The starting design was a 69-residue minibinder that laid two helices against a zinc-dependent peptidase from the Bacteroidota/Chlorobiota group. All structures and binding effects here were inferred by computation, not observed.

Target sequence: MFKAFFNKKPEKAKLEIELLGFHDSLFFKRLKEDMEKRLPISVEEFESLYDIEDAFNEQRQQYYTPDILKHLHDQNNGNSVYRMAILNVDIFNPVFKYLYGEAQLNGRISVVSLFRLHEELYTGQADSALLFQRALKEVYHEFGHNLGLIHCLDWDCVMHTSTSVEEIDIKGGFYCSNCFRQIKIS

Starting binder: MKSLREKIKERTKIEIEIFGLPSLKDLQEQIYFMFEMYAKSKGSELTDEKKDEIDEIVEEVVEEYKKEQ

Predicted starting complex, target first:
Amino acid sequence: MFKAFFNKKPEKAKLEIELLGFHDSLFFKRLKEDMEKRLPISVEEFESLYDIEDAFNEQRQQYYTPDILKHLHDQNNGNSVYRMAILNVDIFNPVFKYLYGEAQLNGRISVVSLFRLHEELYTGQADSALLFQRALKEVYHEFGHNLGLIHCLDWDCVMHTSTSVEEIDIKGGFYCSNCFRQIKIS
Amino acid sequence: MKSLREKIKERTKIEIEIFGLPSLKDLQEQIYFMFEMYAKSKGSELTDEKKDEIDEIVEEVVEEYKKEQ
């Protein structure tokens, strides 16, 4: 009876990450560790029955992000849970011929594609450390949109726009002071 | 070849389909967000005149959506 009036303090906001169409426990572990160190969030892996091939477009040989976003939205009834899909396939939407990622502004849902972050796409030389650094920046960038951040003009800020992996590589790896001050994690 | 107006209409319909119909203002802000990115990718900025055009297009799509319900 009296327990109903003394609710627990709100737990940390939760980010559930789904690796769609591939499995990489070391990649997820490193991502979780970095994010939980720098943000007051809990990062957990999520797994669903969604088949990424349902988003495939045969003519483009790419995957349609609105279908992936709808999957994440339809599965996410947990009011205070953020959800991100990370893909190892190439994506597009009606506006862009390809993307590194897409996110709902002030929302709960985001997508990141590793496909164009792989160094071997450009030089033929695989570089897993560079892939992880690029992925981490793109993850923070898209999550920042969920947290209400728009693009930033500061090159030392991860919210700076990037149109190439070279631009991802030179920009900062986390939110600048102004952007960080504006985030709201709920 | 899709015009910018058609791209805006299509994206607005998709936004409603995925996330449902929010307030008109919230929907307009989501569409601004997408098309600010598009303008920057072309080396430009989203003008106030274009924002006004987006407002009209988004409202038109919302009205059409409500008639179909």

The binder's first helix set I14, I18 and F19 along a target helix running from P66 to H73, while its R11 formed a salt bridge with the target's E102. The second helix gathered M34, F35, M37 and Y38 around the target's V95 and F96, and brought Q30 and F33 up to the target's L105. Each candidate was built on and compared with the best design so far, which I call the template.

The first candidate carried K40Y, in the second helix, where the lysine only grazed the target's H151 and T161. The substitution was predicted to benefit binding. The tyrosine packed on the target's T161 and T163, probably because a broad, rigid ring covers threonines better than a flexible charged chain does. Y40 entered the template.

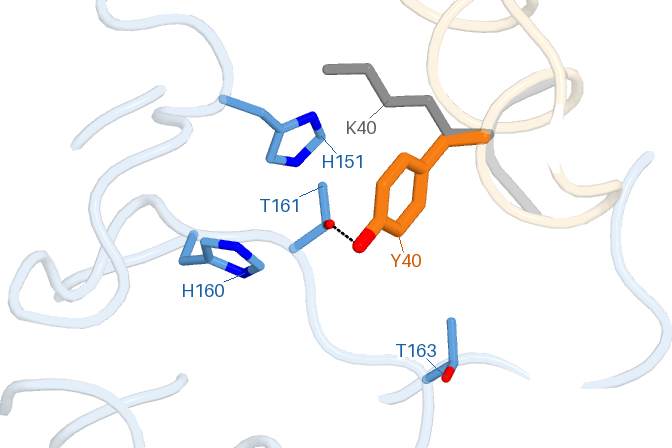
K40Y beside the target's H151, H160, T161 and T163, with the old side chain gray, the new one orange and target residues blue. Throughout, dashed lines are the polar contacts of just the one model drawn; the text counts only contacts that most of the models share.

Next came Q30R, replacing a glutamine that packed on the target's L105 and hydrogen-bonded to its backbone. The computed verdict was much weaker binding. Arginine kept that backbone bond but packed on Q104 instead. Its extra length and charge may have suited this loop poorly, and the glutamine stayed.

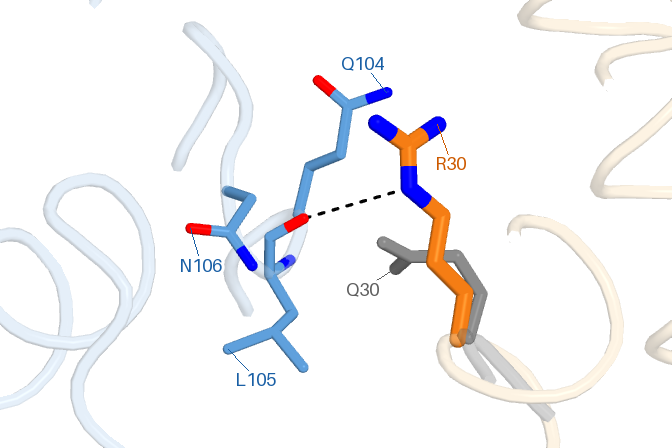
Q30R beside the target's Q104, L105 and N106.

F19A removed a first-helix ring that lay against the target's H73, Q104 and I109. This compromised predicted affinity. Alanine hardly reached H73 and Q104, and the binder's neighbouring I18 lost its packing on the target's K70. The ring apparently both filled this site and helped seat the helix, so it was kept.

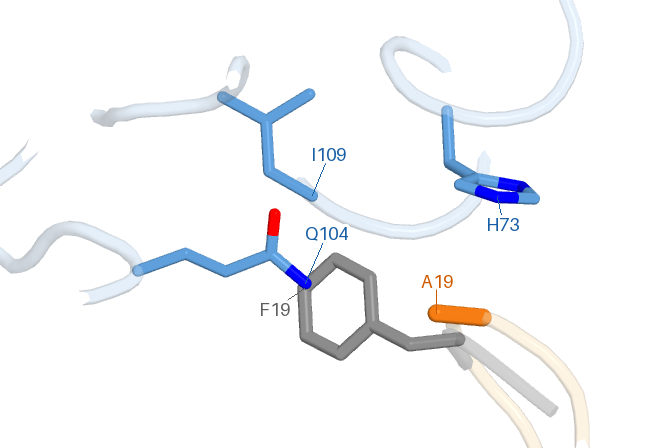
F19A with the target's H73, Q104 and I109.

F19E put an acid in place of the same ring, against the same target residues. This variant seemed, in the model, to bind far less strongly than the template and was dropped. It could not be placed on the target with confidence. A carboxylate is costly to strip of water, which may explain why it fared even worse than alanine near I109.

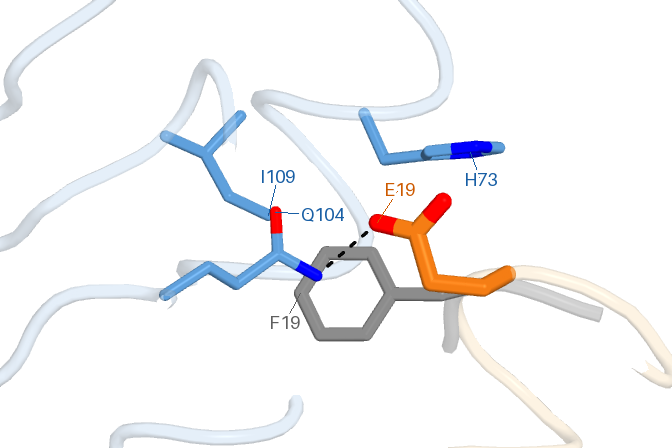
F19E with the target's H73, Q104 and I109.

One residue earlier, I18D replaced an isoleucine that rested on the target's P66, L69 and K70. Binding was expected to be much poorer, and I18 remained. No reliable binding mode emerged. Although a lysine was close by, proline, leucine and the lysine's own hydrocarbon stem make a greasy surface that presumably had little to offer a short acid.

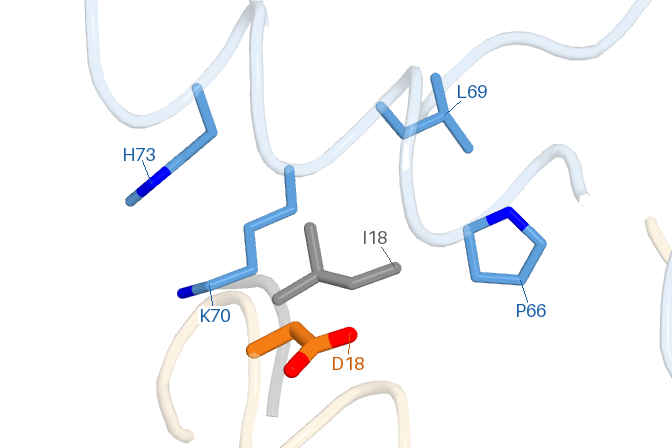
I18D against the target's P66, L69, K70 and H73.

F19Y added a hydroxyl to the ring lying on the target's H73, Q104 and I109. With it, the binder was predicted to hold the target more firmly. Tyrosine packed on the same residues and showed no new hydrogen bond, so the contacts did not explain the gain. Perhaps a polar tip suited the histidine and glutamine bordering the site. Y19 joined Y40 in the template.

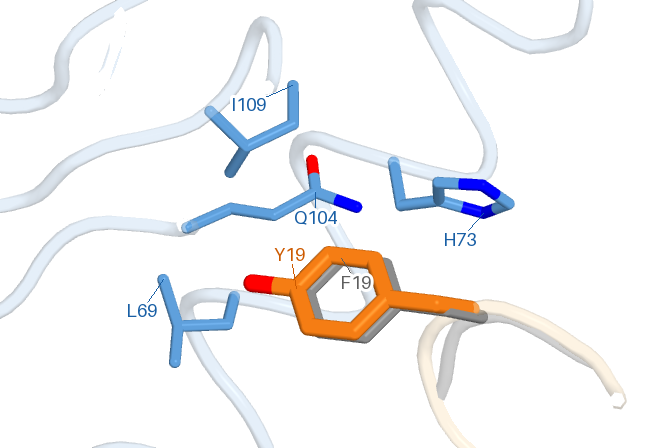
F19Y among the target's L69, H73, Q104 and I109.

The next candidate combined I18L, Q30S and F35R. The isoleucine had packed on the target's P66, L69 and K70 and made a backbone hydrogen bond to H73, the glutamine had bonded to the L105 backbone, and the phenylalanine had covered V95. The set was judged likely to be highly detrimental to binding and was discarded. The binder's position became uncertain. Shortening a hydrogen-bonding side chain or putting a charge on a valine could each have hurt, but no substitution could be singled out.

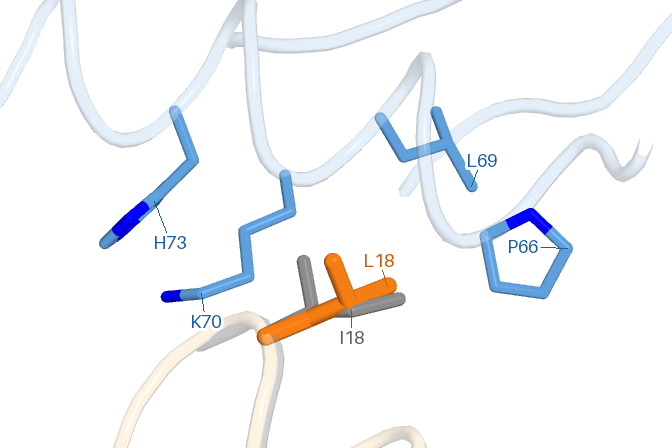
I18L by the target's P66, L69, K70 and H73, with the variant laid onto the template's pose.

M37L exchanged a second-helix methionine that packed on the target's F96 and H151. Predicted binding was essentially unchanged. Leucine touched the same residues, so in this setting one medium-sized hydrophobic side chain could apparently stand in for another. The template kept methionine.

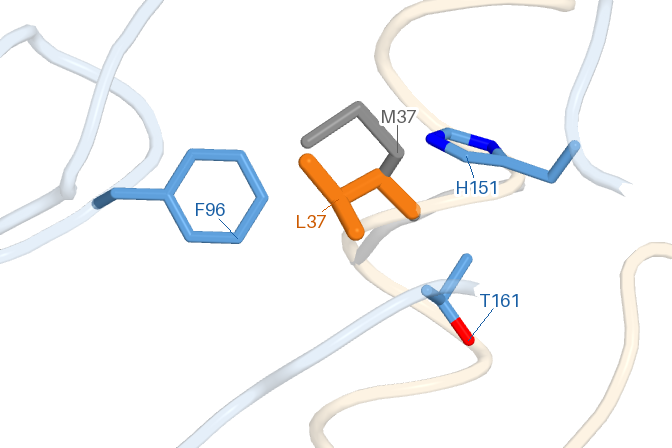
M37L near the target's F96, H151 and T161.

F33N swapped a ring that packed on the target's L105 and H145 for a small amide. The substitution boosted predicted affinity. Asparagine gave up that packing and hydrogen-bonded to the target's H151. Elsewhere, the binder's Q30 gained a bond to the target's A103 backbone, and its Y40 gained one to the target's E167. Losing the bulky ring may have let the second helix settle where its polar groups could find partners. N33 was carried forward.

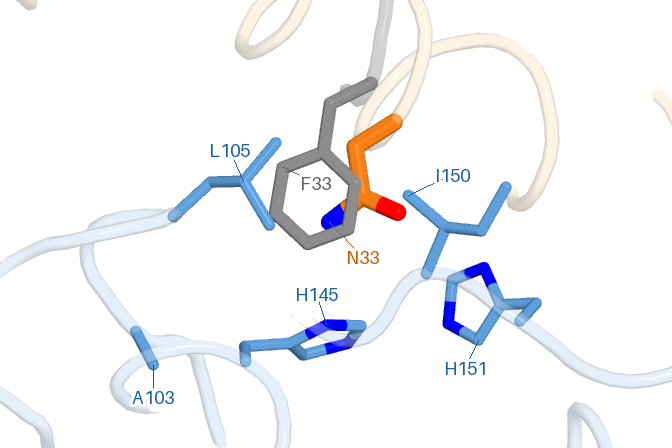
F33N among the target's A103, L105, H145, I150 and H151.

M37L was then tried on this new template, in which the methionine packed on the target's F96 but no longer on H151. This time the variant appeared, by computation, to bind far less strongly, and M37 stayed. No dependable placement was found. The two backgrounds differed only at position 33, so my inference is that the reseated helix needed methionine's slim, flexible chain and could no longer accommodate branched leucine.

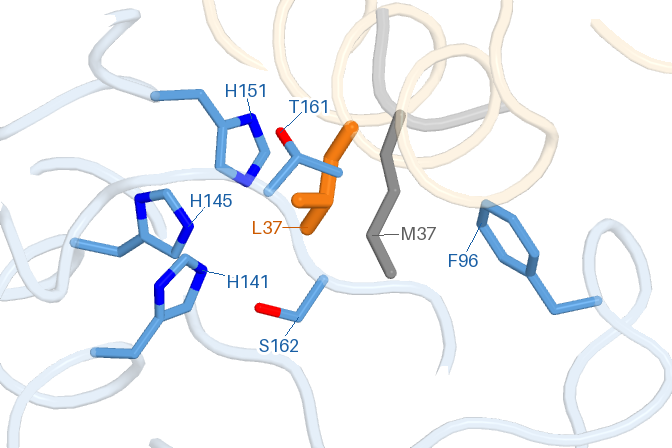
M37L near the target's F96, H145, H151 and T161, with the variant overlaid on the template's pose.

E10D, N33S and Y38N came together. The glutamate had packed on the target's P94, the asparagine had bonded to H151, and the tyrosine had covered V95 and F96. Binding was expected to be far poorer with these changes, and none was kept. The model could not settle on a complex. Every replacement was smaller than the original, so loss of reach is a plausible cause, though the blame could not be divided.

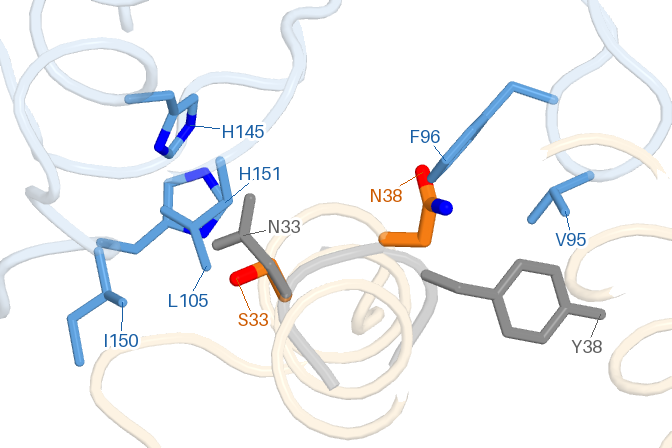
Y38N and N33S with the target's V95, F96, H145 and H151, shown in the template's pose.

Q30E turned the amide that bonded to the target's A103 and L105 backbone into an acid of almost identical shape. With it, the binder was predicted to hold the target much less firmly, so glutamine was retained. The docking was too uncertain to show new contacts. Glutamine can both donate and accept hydrogen bonds, whereas glutamate only accepts and carries a charge. Together with the arginine result, this suggested that the loop preferred a neutral amide.

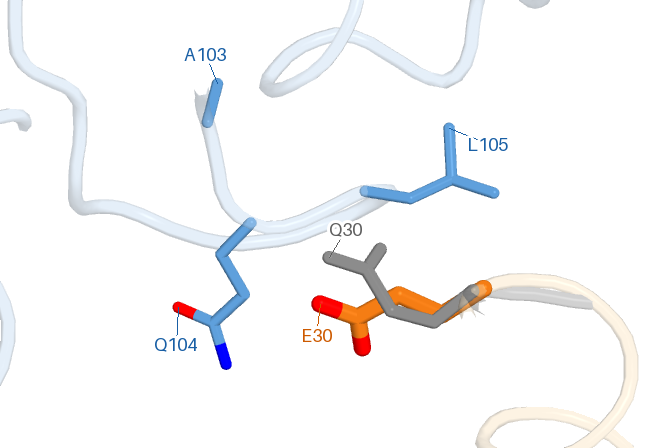
Q30E beside the target's A103, Q104 and L105, with the variant superposed on the template's pose.

Another candidate brought I14V, M34R and F35V. The isoleucine had lain on the target's P66 and P94, and the methionine and phenylalanine both on V95. The combination was predicted to be severely detrimental to binding and was set aside. It gave no trustworthy pose. Trimming two hydrophobic side chains and charging a third probably undermined the nonpolar centre of the interface, although their separate effects were unknown.

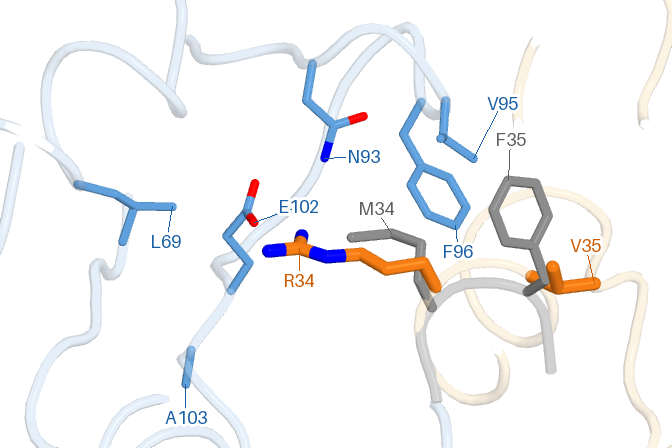
M34R and F35V near the target's N93, V95, F96 and E102, placed on the template's pose.

Q30R, F35R and S41K added three positive charges to the second helix. The glutamine had bonded to the target's A103 and L105 backbone, the phenylalanine had packed on V95, and the serine had only brushed F96 and T163. The call from the model was greatly weakened binding, and the template stood. No clear binding mode survived. Q30R had already done badly alone on an earlier template and may have been enough, so little could be learned about the other two.

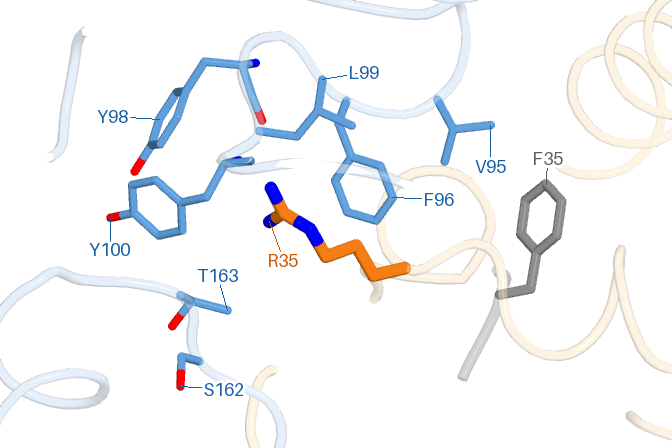
F35R near the target's V95 and F96, with the variant laid onto the template's pose.

Y19H, Q30V and N33M altered the ring on the target's H73, Q104 and I109, the amide on the A103 and L105 backbone, and the amide on H151. Together they sharply compromised predicted affinity and were rejected. The binder could not be positioned reliably. Valine and methionine cannot reproduce an amide's hydrogen bonds, but this candidate did not separate that loss from the change of ring.

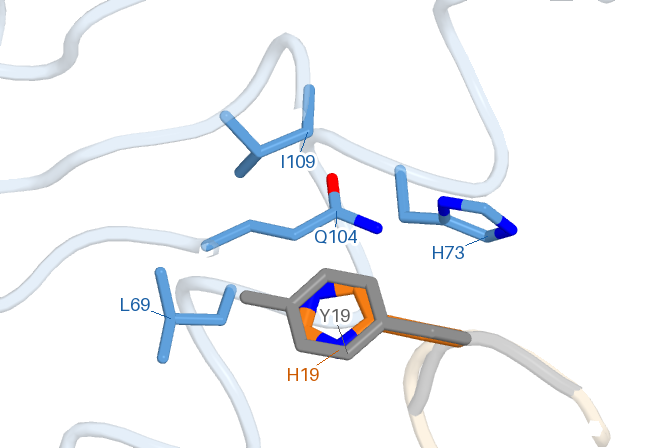
Y19H among the target's L69, H73, Q104 and I109, with the triple variant overlaid on the template's pose.

Y19H was also made alone, again replacing the tyrosine against the target's H73, Q104 and I109. This variant seemed likely to bind far less strongly than the template, and Y19 stayed. Its placement was also unresolved, so histidine by itself could account for the previous result. Aromatic character was apparently not enough here, and the site seemed to need the larger, more hydrophobic ring of phenylalanine or tyrosine.

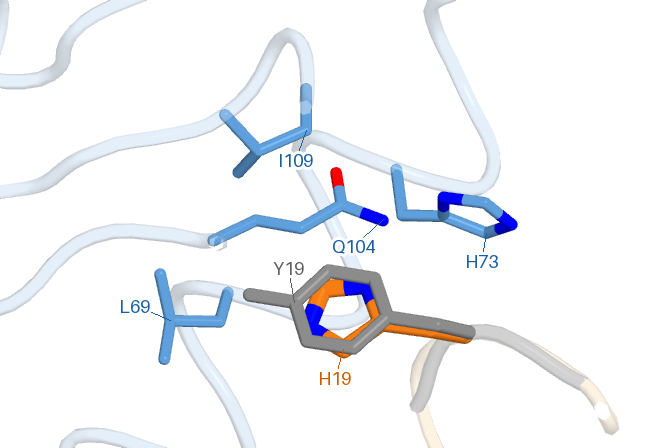
Y19H alone with the target's L69, H73, Q104 and I109, shown in the template's pose.

K7A, Q30S and M37R followed. The lysine had skimmed the target's P94, the glutamine had bonded to the A103 and L105 backbone, and the methionine had packed on F96. Binding was predicted to be much poorer, and the set was not kept. Alanine made no lasting contact, serine packed on L105 without the backbone bonds, and arginine lay on F96 and H151. The lost bonds and the charge beside F96 were both reasonable suspects.

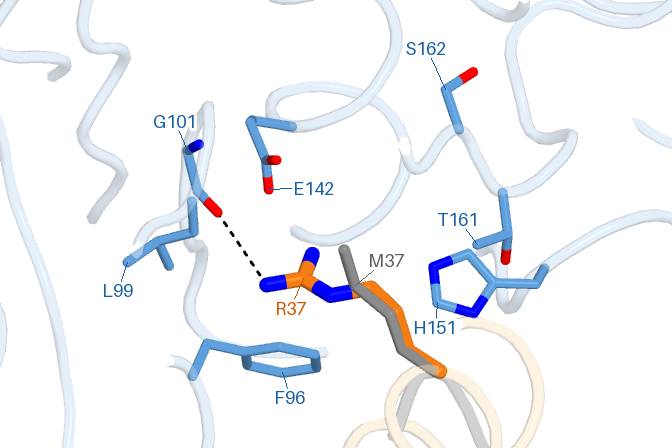
M37R near the target's F96, E142, H151 and T161.

R11Y, I18V and P22K changed the first helix and the loop after it. The arginine had packed on the target's V95 and paired with E102, the isoleucine had rested on P66, L69 and K70, and the proline had no persistent contact. With these substitutions, the binder was predicted to hold the target more firmly. Tyrosine packed on P94 and V95 and hydrogen-bonded to E102, valine kept the isoleucine's partners, and lysine just reached Q104. The binder's M34 also gained packing on the target's E102. A ring that covers the loop while still engaging the acid is an appealing explanation, but none of the three was tested alone. All were carried forward.

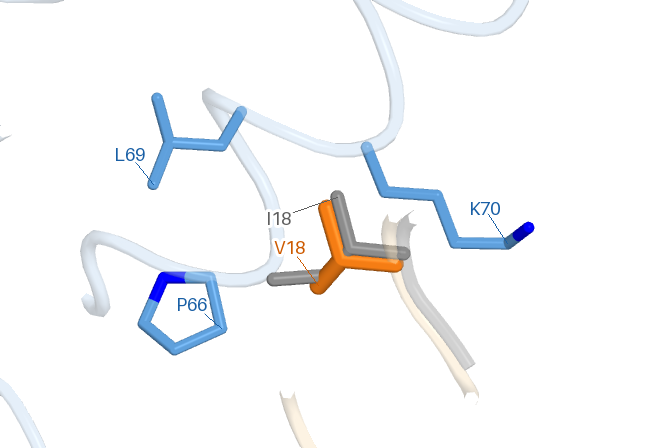
I18V against the target's P66, L69 and K70.

That candidate was the best of the run, differing from the start by R11Y, I18V, F19Y, P22K, F33N and K40Y. Its interface was modelled with confidence, and it was predicted to bind far better than the starting design.

Final binder: MKSLREKIKEYTKIEIEVYGLKSLKDLQEQIYNMFEMYAYSKGSELTDEKKDEIDEIVEEVVEEYKKEQ

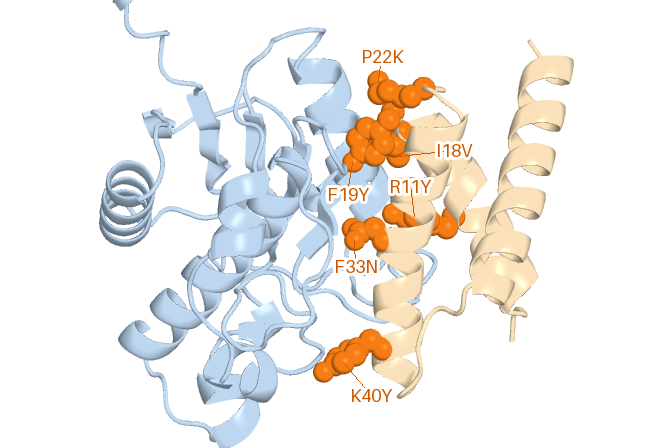
The whole final complex, with the target pale blue, the binder pale orange and the side chains that differ from the start as orange spheres.

For this target, the predictions favored a hydrophobic centre with well-placed neutral hydrogen-bonding groups around it. On the binder's first helix, that meant aliphatic residues at 14 and 18 against the target's P66 and its neighbours, and a large aromatic at 19, preferably tyrosine, against H73 and Q104. Tyrosine at 11 fitted the target's P94, V95 and E102, though it was tested only in company. On the second helix, M34, F35, M37 and Y38 enclosed the target's V95 and F96, and changes at 34, 35 and 38 came only within combinations that fared badly. The favored polar contacts ran from the binder's Q30 to the target's A103 and L105 backbone, from N33 to H151, and from Y40 to E167, with that tyrosine also covering T161 and T163.

The predictions argued against an acid at 18 or 19, alanine or histidine at 19, and either charge at 30. They also warned against assuming that a conservative substitution stays harmless, since leucine at 37 was tolerated alongside F33 but not alongside N33.